Swaps in a minibinder against an IclR helix-turn-helix protein

An aspartate on one target helix is a meeting point for a binder lysine, a leucine and the backbone of the binder's amino terminus. The target is an IclR helix-turn-helix domain-containing protein from unclassified Candidatus Kentron, and the binder is a 79-residue helical minibinder. All structures are predicted, and each outcome comes from comparing computed interface scores, with nothing measured.

Target sequence: MSERNMALEKALGILDLLMDHFTEGLTPMEIAKATGMSPPAVTRAIHTLRDTGHAEQMPENGRWRASHELARKATYILQSLDTARRRTEESLARITRT

Starting design: MLSEKEKRFLRRILEYAESNDLKELYKEIKDLEREIEKVAKELKAAKSGEEAHKLFKEFILLAIILQIGADLYKSKVNS

Modelled complex:
């Protein structure tokens, strides 16, 4: 597995951790301690999560948490799956271009 | 920590995309869609807050992995 692929897997592991601490968030040091990752690796991973819209830094204390957009994304996906049962595969084919 | 199921989907999607095995990438994406539907049904039927939270996290992580896979497939087809 390439270094980029390992980094992506670790970033999603951080997101899983952040979802358990949604209200209070975590500091990068707390994330490093919980994951066993180095502080520079944590910083790169949380910045990737931020840039993709999955994590956010709280402005009042600088702690990191899962983005509030995750609940909205979940709702949209559930609604799309219910609609797609009637429309079959077209919604997903648009994403995959087959 | 990601579950073994989540790791397996992610790793297979990334490997198939890297190797340009687009037929297998598409199949893996369709398998993931079915797994997401299964998890969504389980989430709707969850009987406790602890179960709902666990299923919600699984649903979100699988959905993100699907988005990664779909974006990679689209990129490979368009390149």

Trial 1 makes Q67A in binder helix 3, where Gln67 hydrogen-bonds to target Lys73. Predicted affinity decreases. The variant has no reliable placement on the target, so the missing hydrogen bond is only a plausible cause.

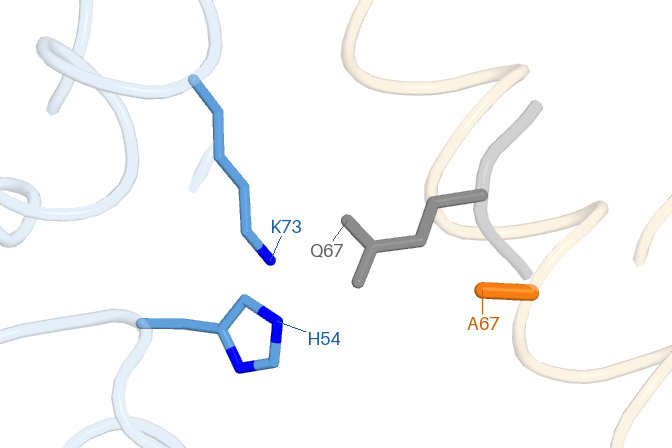
Q67A near target His54 and Lys73, with the old side chain gray, the new one orange and target residues blue. In every panel, a dashed line is a polar contact in that particular model; the text counts only contacts that most of the models share.

Trial 2, I65Q, replaces a helix 3 isoleucine that grazes target Leu12. The modelled interaction gets much weaker. No dependable arrangement emerges; a polar amide may be poorly tolerated beside that hydrophobic residue.

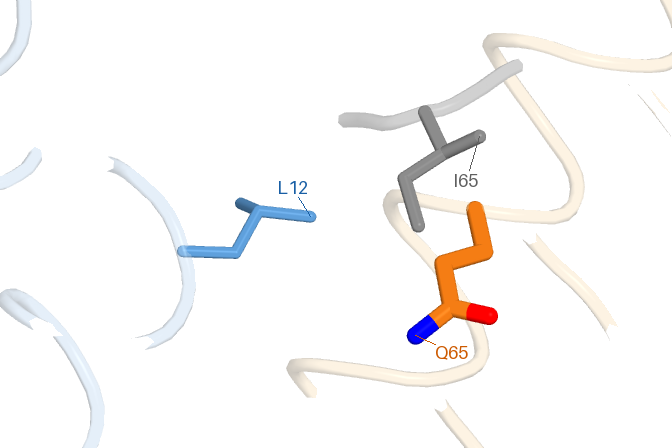
I65Q beside target Leu12.

Trial 3 is K57R+A70Q, both in helix 3. Binder Lys57 forms salt bridges with target Asp16 and Asp20 and lies against Met19, while binder Ala70 has no lasting contact. The pair is predicted to impair binding severely. Docking becomes uncertain. Arginine keeps the charge but might fit the aspartates less well, though either swap could be responsible.

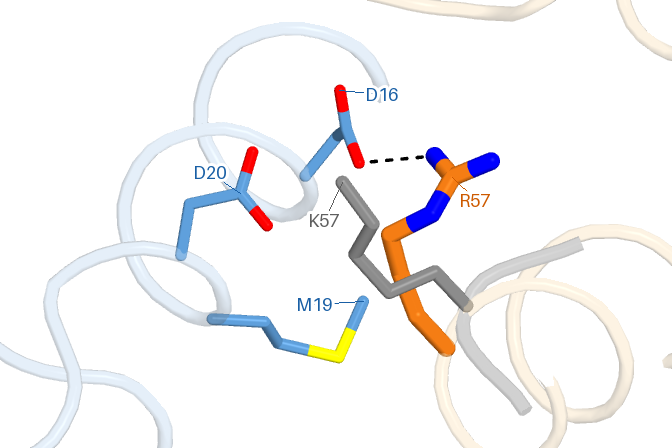
K57R with target Asp16, Met19 and Asp20.

Trial 4 combines L10Y+I29N. Binder Leu10, in helix 1, rests on target Glu9; binder Ile29, in helix 2, makes no persistent target contact. The variant is far inferior by the score, and its position is unresolved. Tyrosine could crowd the interface, or asparagine could disturb the binder's fold.

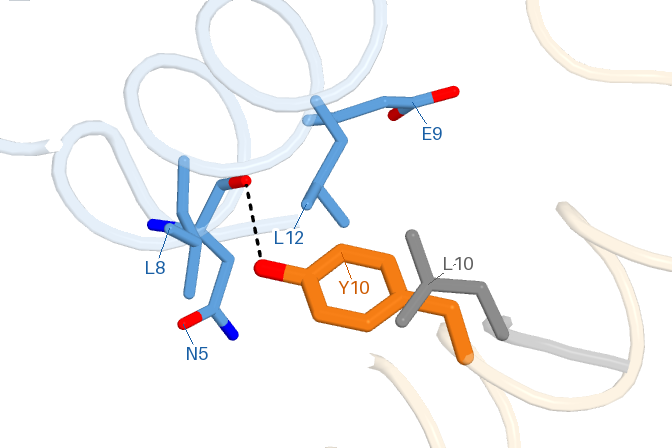
L10Y among target Asn5, Leu8, Glu9 and Leu12.

Trial 5 is L2M+I60M. Leu2, in the binder's opening loop, covers target Leu12 and Gly13, and Ile60, in binder helix 3, meets target Met19, Leu70 and Ala74. Predicted affinity decreases sharply, with no trustworthy complex to inspect. Flexible methionines may fit less snugly than branched side chains, but their effects cannot be separated.

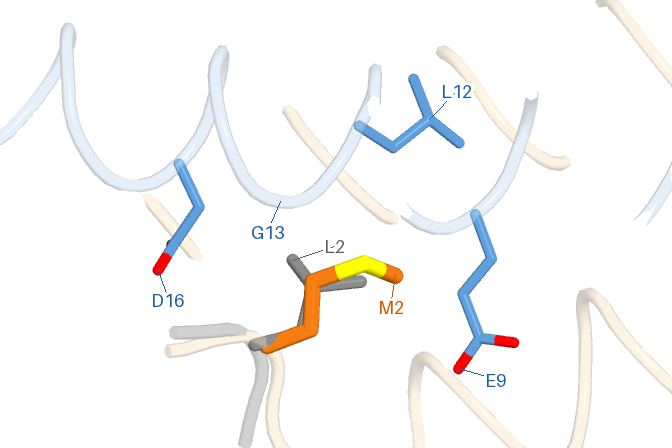
L2M near target Glu9, Leu12, Gly13 and Asp16.

Trial 6 makes L66G, at a helix 3 position with no sustained target contact. The swap is predicted to stabilize the complex, and this variant replaces the start as the best design so far. Gly66 does not engage the target either, so the contacts leave the gain unexplained.

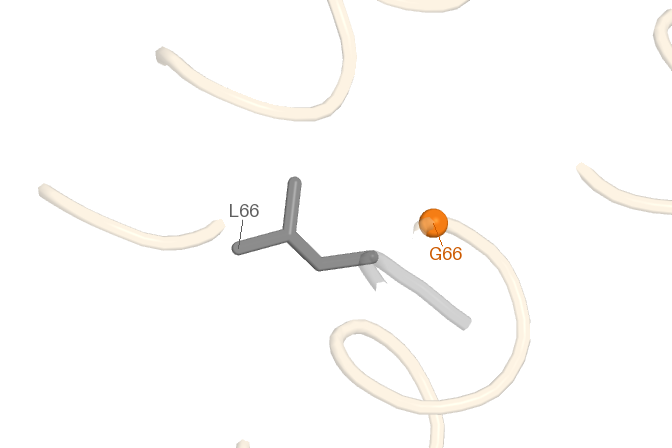
L66G, with no target residue close enough to draw.

Trial 7 adds E4K+Y26F, in binder helices 1 and 2, where neither original residue holds a target contact. The modelled interaction gets stronger, and both swaps carry forward. The new side chains also lack steady partners. Altered charge or internal packing might help, but neither swap can be credited alone.

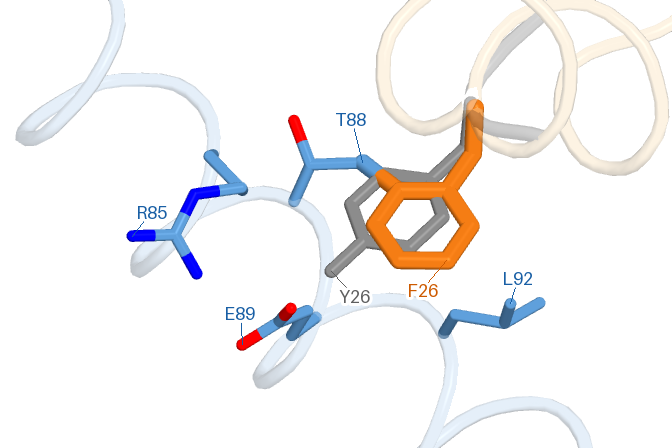
Y26F near target Arg85, Thr88, Glu89 and Leu92, with the old binder laid onto the new pose.

Trial 8, R34D, reverses a charge in helix 2 at a position with no regular target partner. Predicted affinity is essentially unchanged, and the swap is not kept. Asp34 likewise finds no partner, which probably explains the indifference.

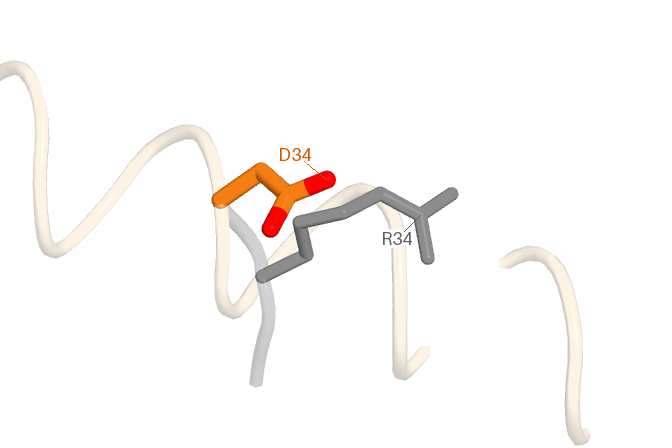
R34D, with no target residue within drawing range.

Trial 9 makes I60V, shortening the binder side chain that meets target Met19, Leu70 and Ala74. The variant is about level by the score, so Ile60 stays. Val60 retains target Met19 and Leu70 but not Ala74, and binder Glu37 gains a salt bridge to target Arg85. Reaching Ala74 from here may be dispensable, or the new bridge may compensate.

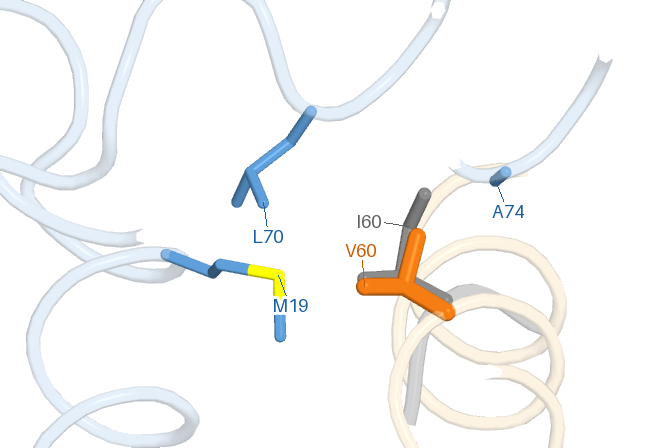
I60V against target Met19, Leu70 and Ala74.

Trial 10 is L72D, late in helix 3, where the leucine has no consistent target contact. Predicted affinity increases, and the swap joins the best design so far. Asp72 forms a salt bridge with target Arg4. Binder Leu61 and Ile65 also settle against target Leu12, while binder Ile60 leaves target Ala74. The charge pair plausibly anchors this end of the helix.

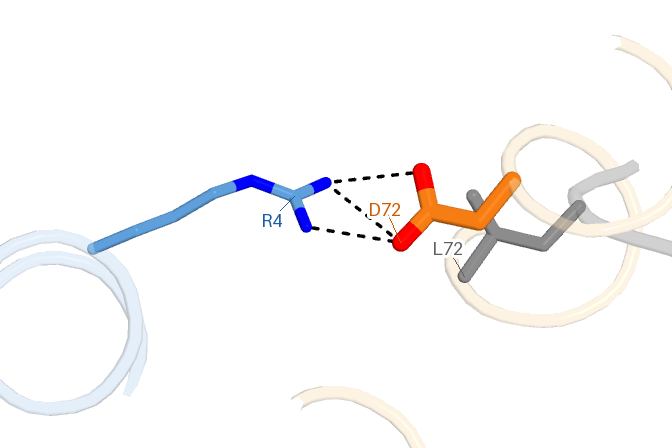
L72D beside target Arg4.

Trial 11, D72W, exchanges the aspartate paired with target Arg4 for a large aromatic residue. This is predicted to destabilize the complex greatly. Trp72 finds no stable contact and the binder shifts: its Ile60 regains target Ala74, but its Glu33 and Leu61 lose target Leu81 and Leu12, respectively. With leucine and tryptophan both trailing aspartate, negative charge seems to be what counts.

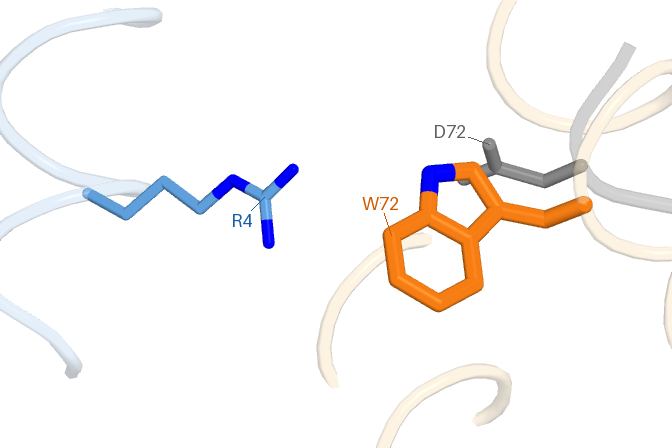
D72W beside target Arg4.

Trial 12 makes I36M in helix 2, where the isoleucine leans on target Leu78. The result is inferior by the score. Met36 only brushes target Ile77, and the binder moves, its Phe59 taking over from its Gln67 against Ile77. The branched isoleucine probably seats this helix better.

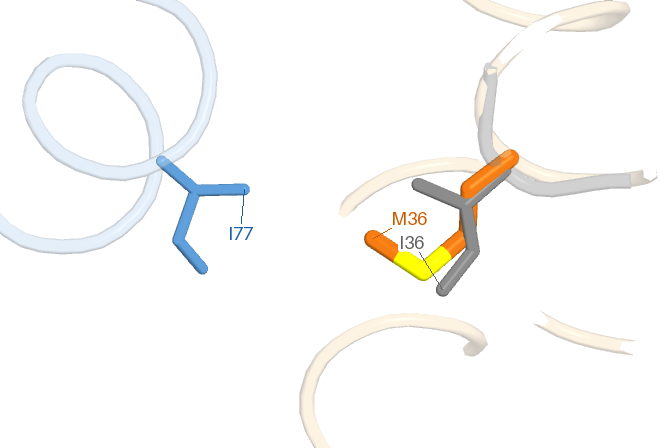
I36M near target Ile77, with the old binder laid onto the new pose.

Trial 13, L2R, changes the loop leucine now lying across target Glu9, Leu12 and Gly13. The modelled interaction gets far weaker. In a shifted pose, Arg2 replaces binder Met1 in a backbone hydrogen bond to target Asp16. Binder Lys7 and Glu33 lose contacts, while Leu10, Glu18 and Phe56 gain others. Nearby acidic groups apparently cannot repay the loss of leucine's nonpolar fit.

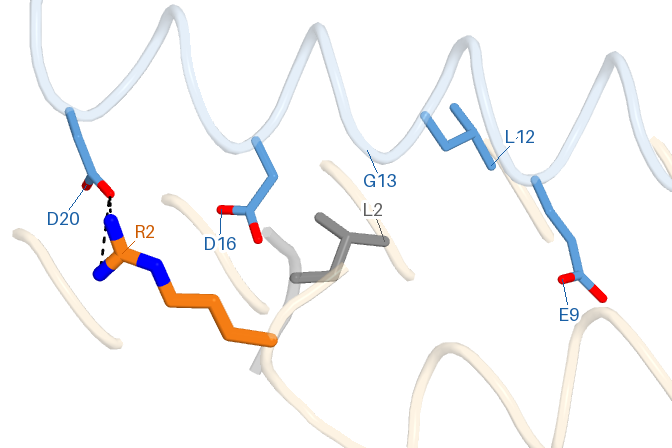
L2R with target Glu9, Leu12, Gly13, Asp16 and Asp20.

Trial 14 is I64S, in mid helix 3, where the isoleucine nestles against target Leu12 and His54. The swap is predicted to impair binding. Ser64 hydrogen-bonds to His54, and binder Leu10 picks up target Leu12, but these seem a poor exchange for the lost hydrophobic bulk.

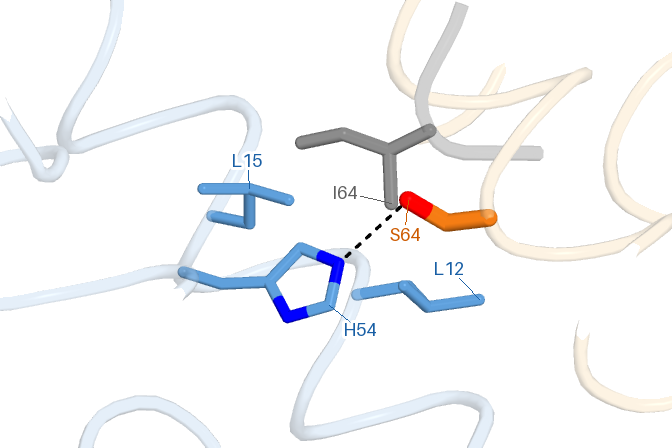
I64S among target Leu12, Leu15 and His54.

Trial 15 makes R11I in helix 1, where the arginine forms a salt bridge with target Glu9. Predicted affinity decreases. Ile11 touches target Met1 instead, suggesting that a nonpolar contact with the target's terminus is worth less than the charge pair.

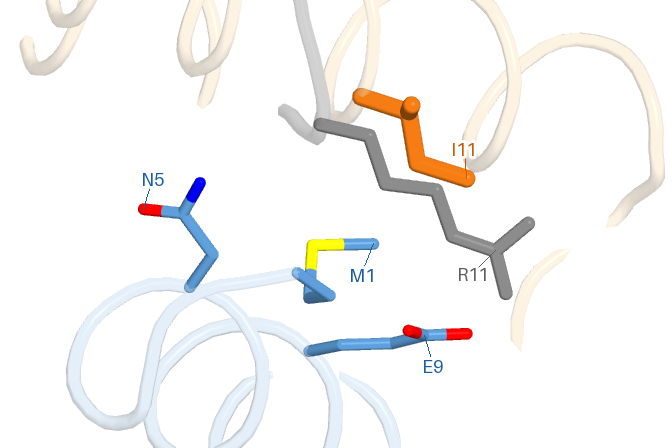
R11I near target Met1, Asn5 and Glu9.

Trial 16, M1Y, alters the binder's first residue, whose backbone hydrogen-bonds to target Asp16. By the score, the variant is far inferior. Tyr1 keeps that bond, lies on target Thr35 and hydrogen-bonds to its backbone. However, binder Leu61 and Ile65 lose target Leu12, and binder Ile68 loses target Leu8. The new grip at the edge may come at the expense of central packing.

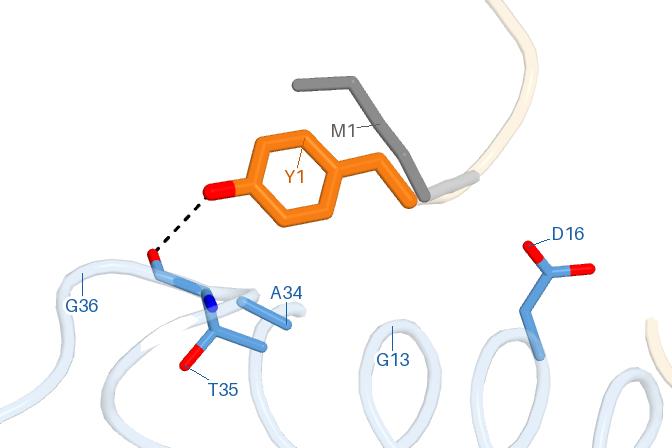
M1Y with target Gly13, Asp16, Ala34, Thr35 and Gly36.

Trial 17 is K7V, replacing a helix 1 lysine that runs alongside target Glu9. The modelled interaction gets weaker. Val7 scarcely reaches Glu9, and binder Ile65 loses target Leu12, although binder Glu18 gains hydrogen bonds to target Ser2 and Asn5. A long, positive side chain probably suits the acidic neighbour better.

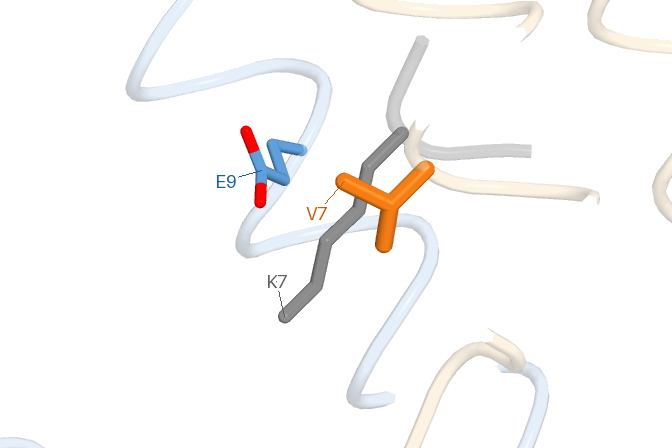
K7V beside target Glu9.

Trial 18 makes L14V, trimming a helix 1 residue that contacts target Arg4, Asn5 and Leu8. The swap is predicted to improve binding and is kept. Val14 touches only Asn5, and binder Glu18 gains a hydrogen bond to target Ser2. The smaller side chain may let helix 1 sit more comfortably; that bond also appears with K7V, so it does not guarantee a gain.

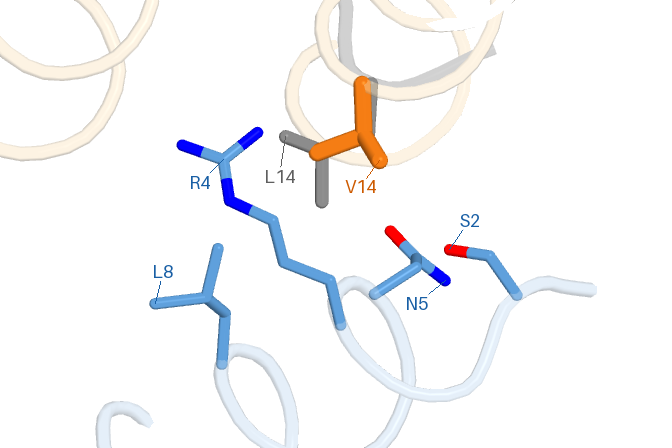
L14V among target Ser2, Arg4, Asn5 and Leu8.

The best design overall carries E4K+L14V+Y26F+L66G+L72D. It is far superior to the start by the score, and its interface is predicted with confidence.

Final design: MLSKKEKRFLRRIVEYAESNDLKELFKEIKDLEREIEKVAKELKAAKSGEEAHKLFKEFILLAIIGQIGADDYKSKVNS

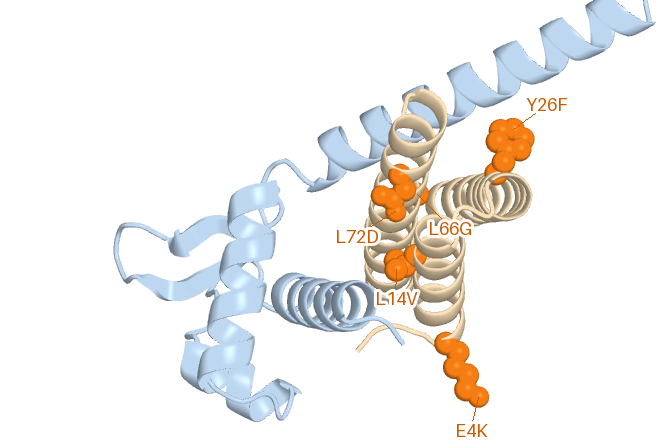
The whole final complex, with the target pale blue, the binder pale orange and side chains that differ from the start as orange spheres.

Against this target, the predictions favor a hydrophobic face on binder helix 3. Its Leu61, Ile64, Ile65 and Ile68 cover the patch around target Leu8 and Leu12, while its Phe56, Phe59 and Ile60 meet target Met19 and the stretch from Leu70 to Leu78. Valine serves about equally at binder position 60. On the flanks, the binder does best with branched nonpolar residues: leucine at 2, compact valine at 14 and isoleucine at 36.

Around that core, the predictions favor complementary charges: binder Lys57 at target Asp16 and Asp20, binder Lys7 and Arg11 near target Glu9, and binder Asp72 at target Arg4. Glutamine is preferred to alanine at binder position 67. L66G and the E4K+Y26F pair help for reasons the contacts do not reveal. The changes to avoid are polar residues at binder positions 2, 64 and 65, nonpolar ones at 7, 11 and 72, and added bulk at the edge, such as tyrosine at 1, that loosens the modelled core.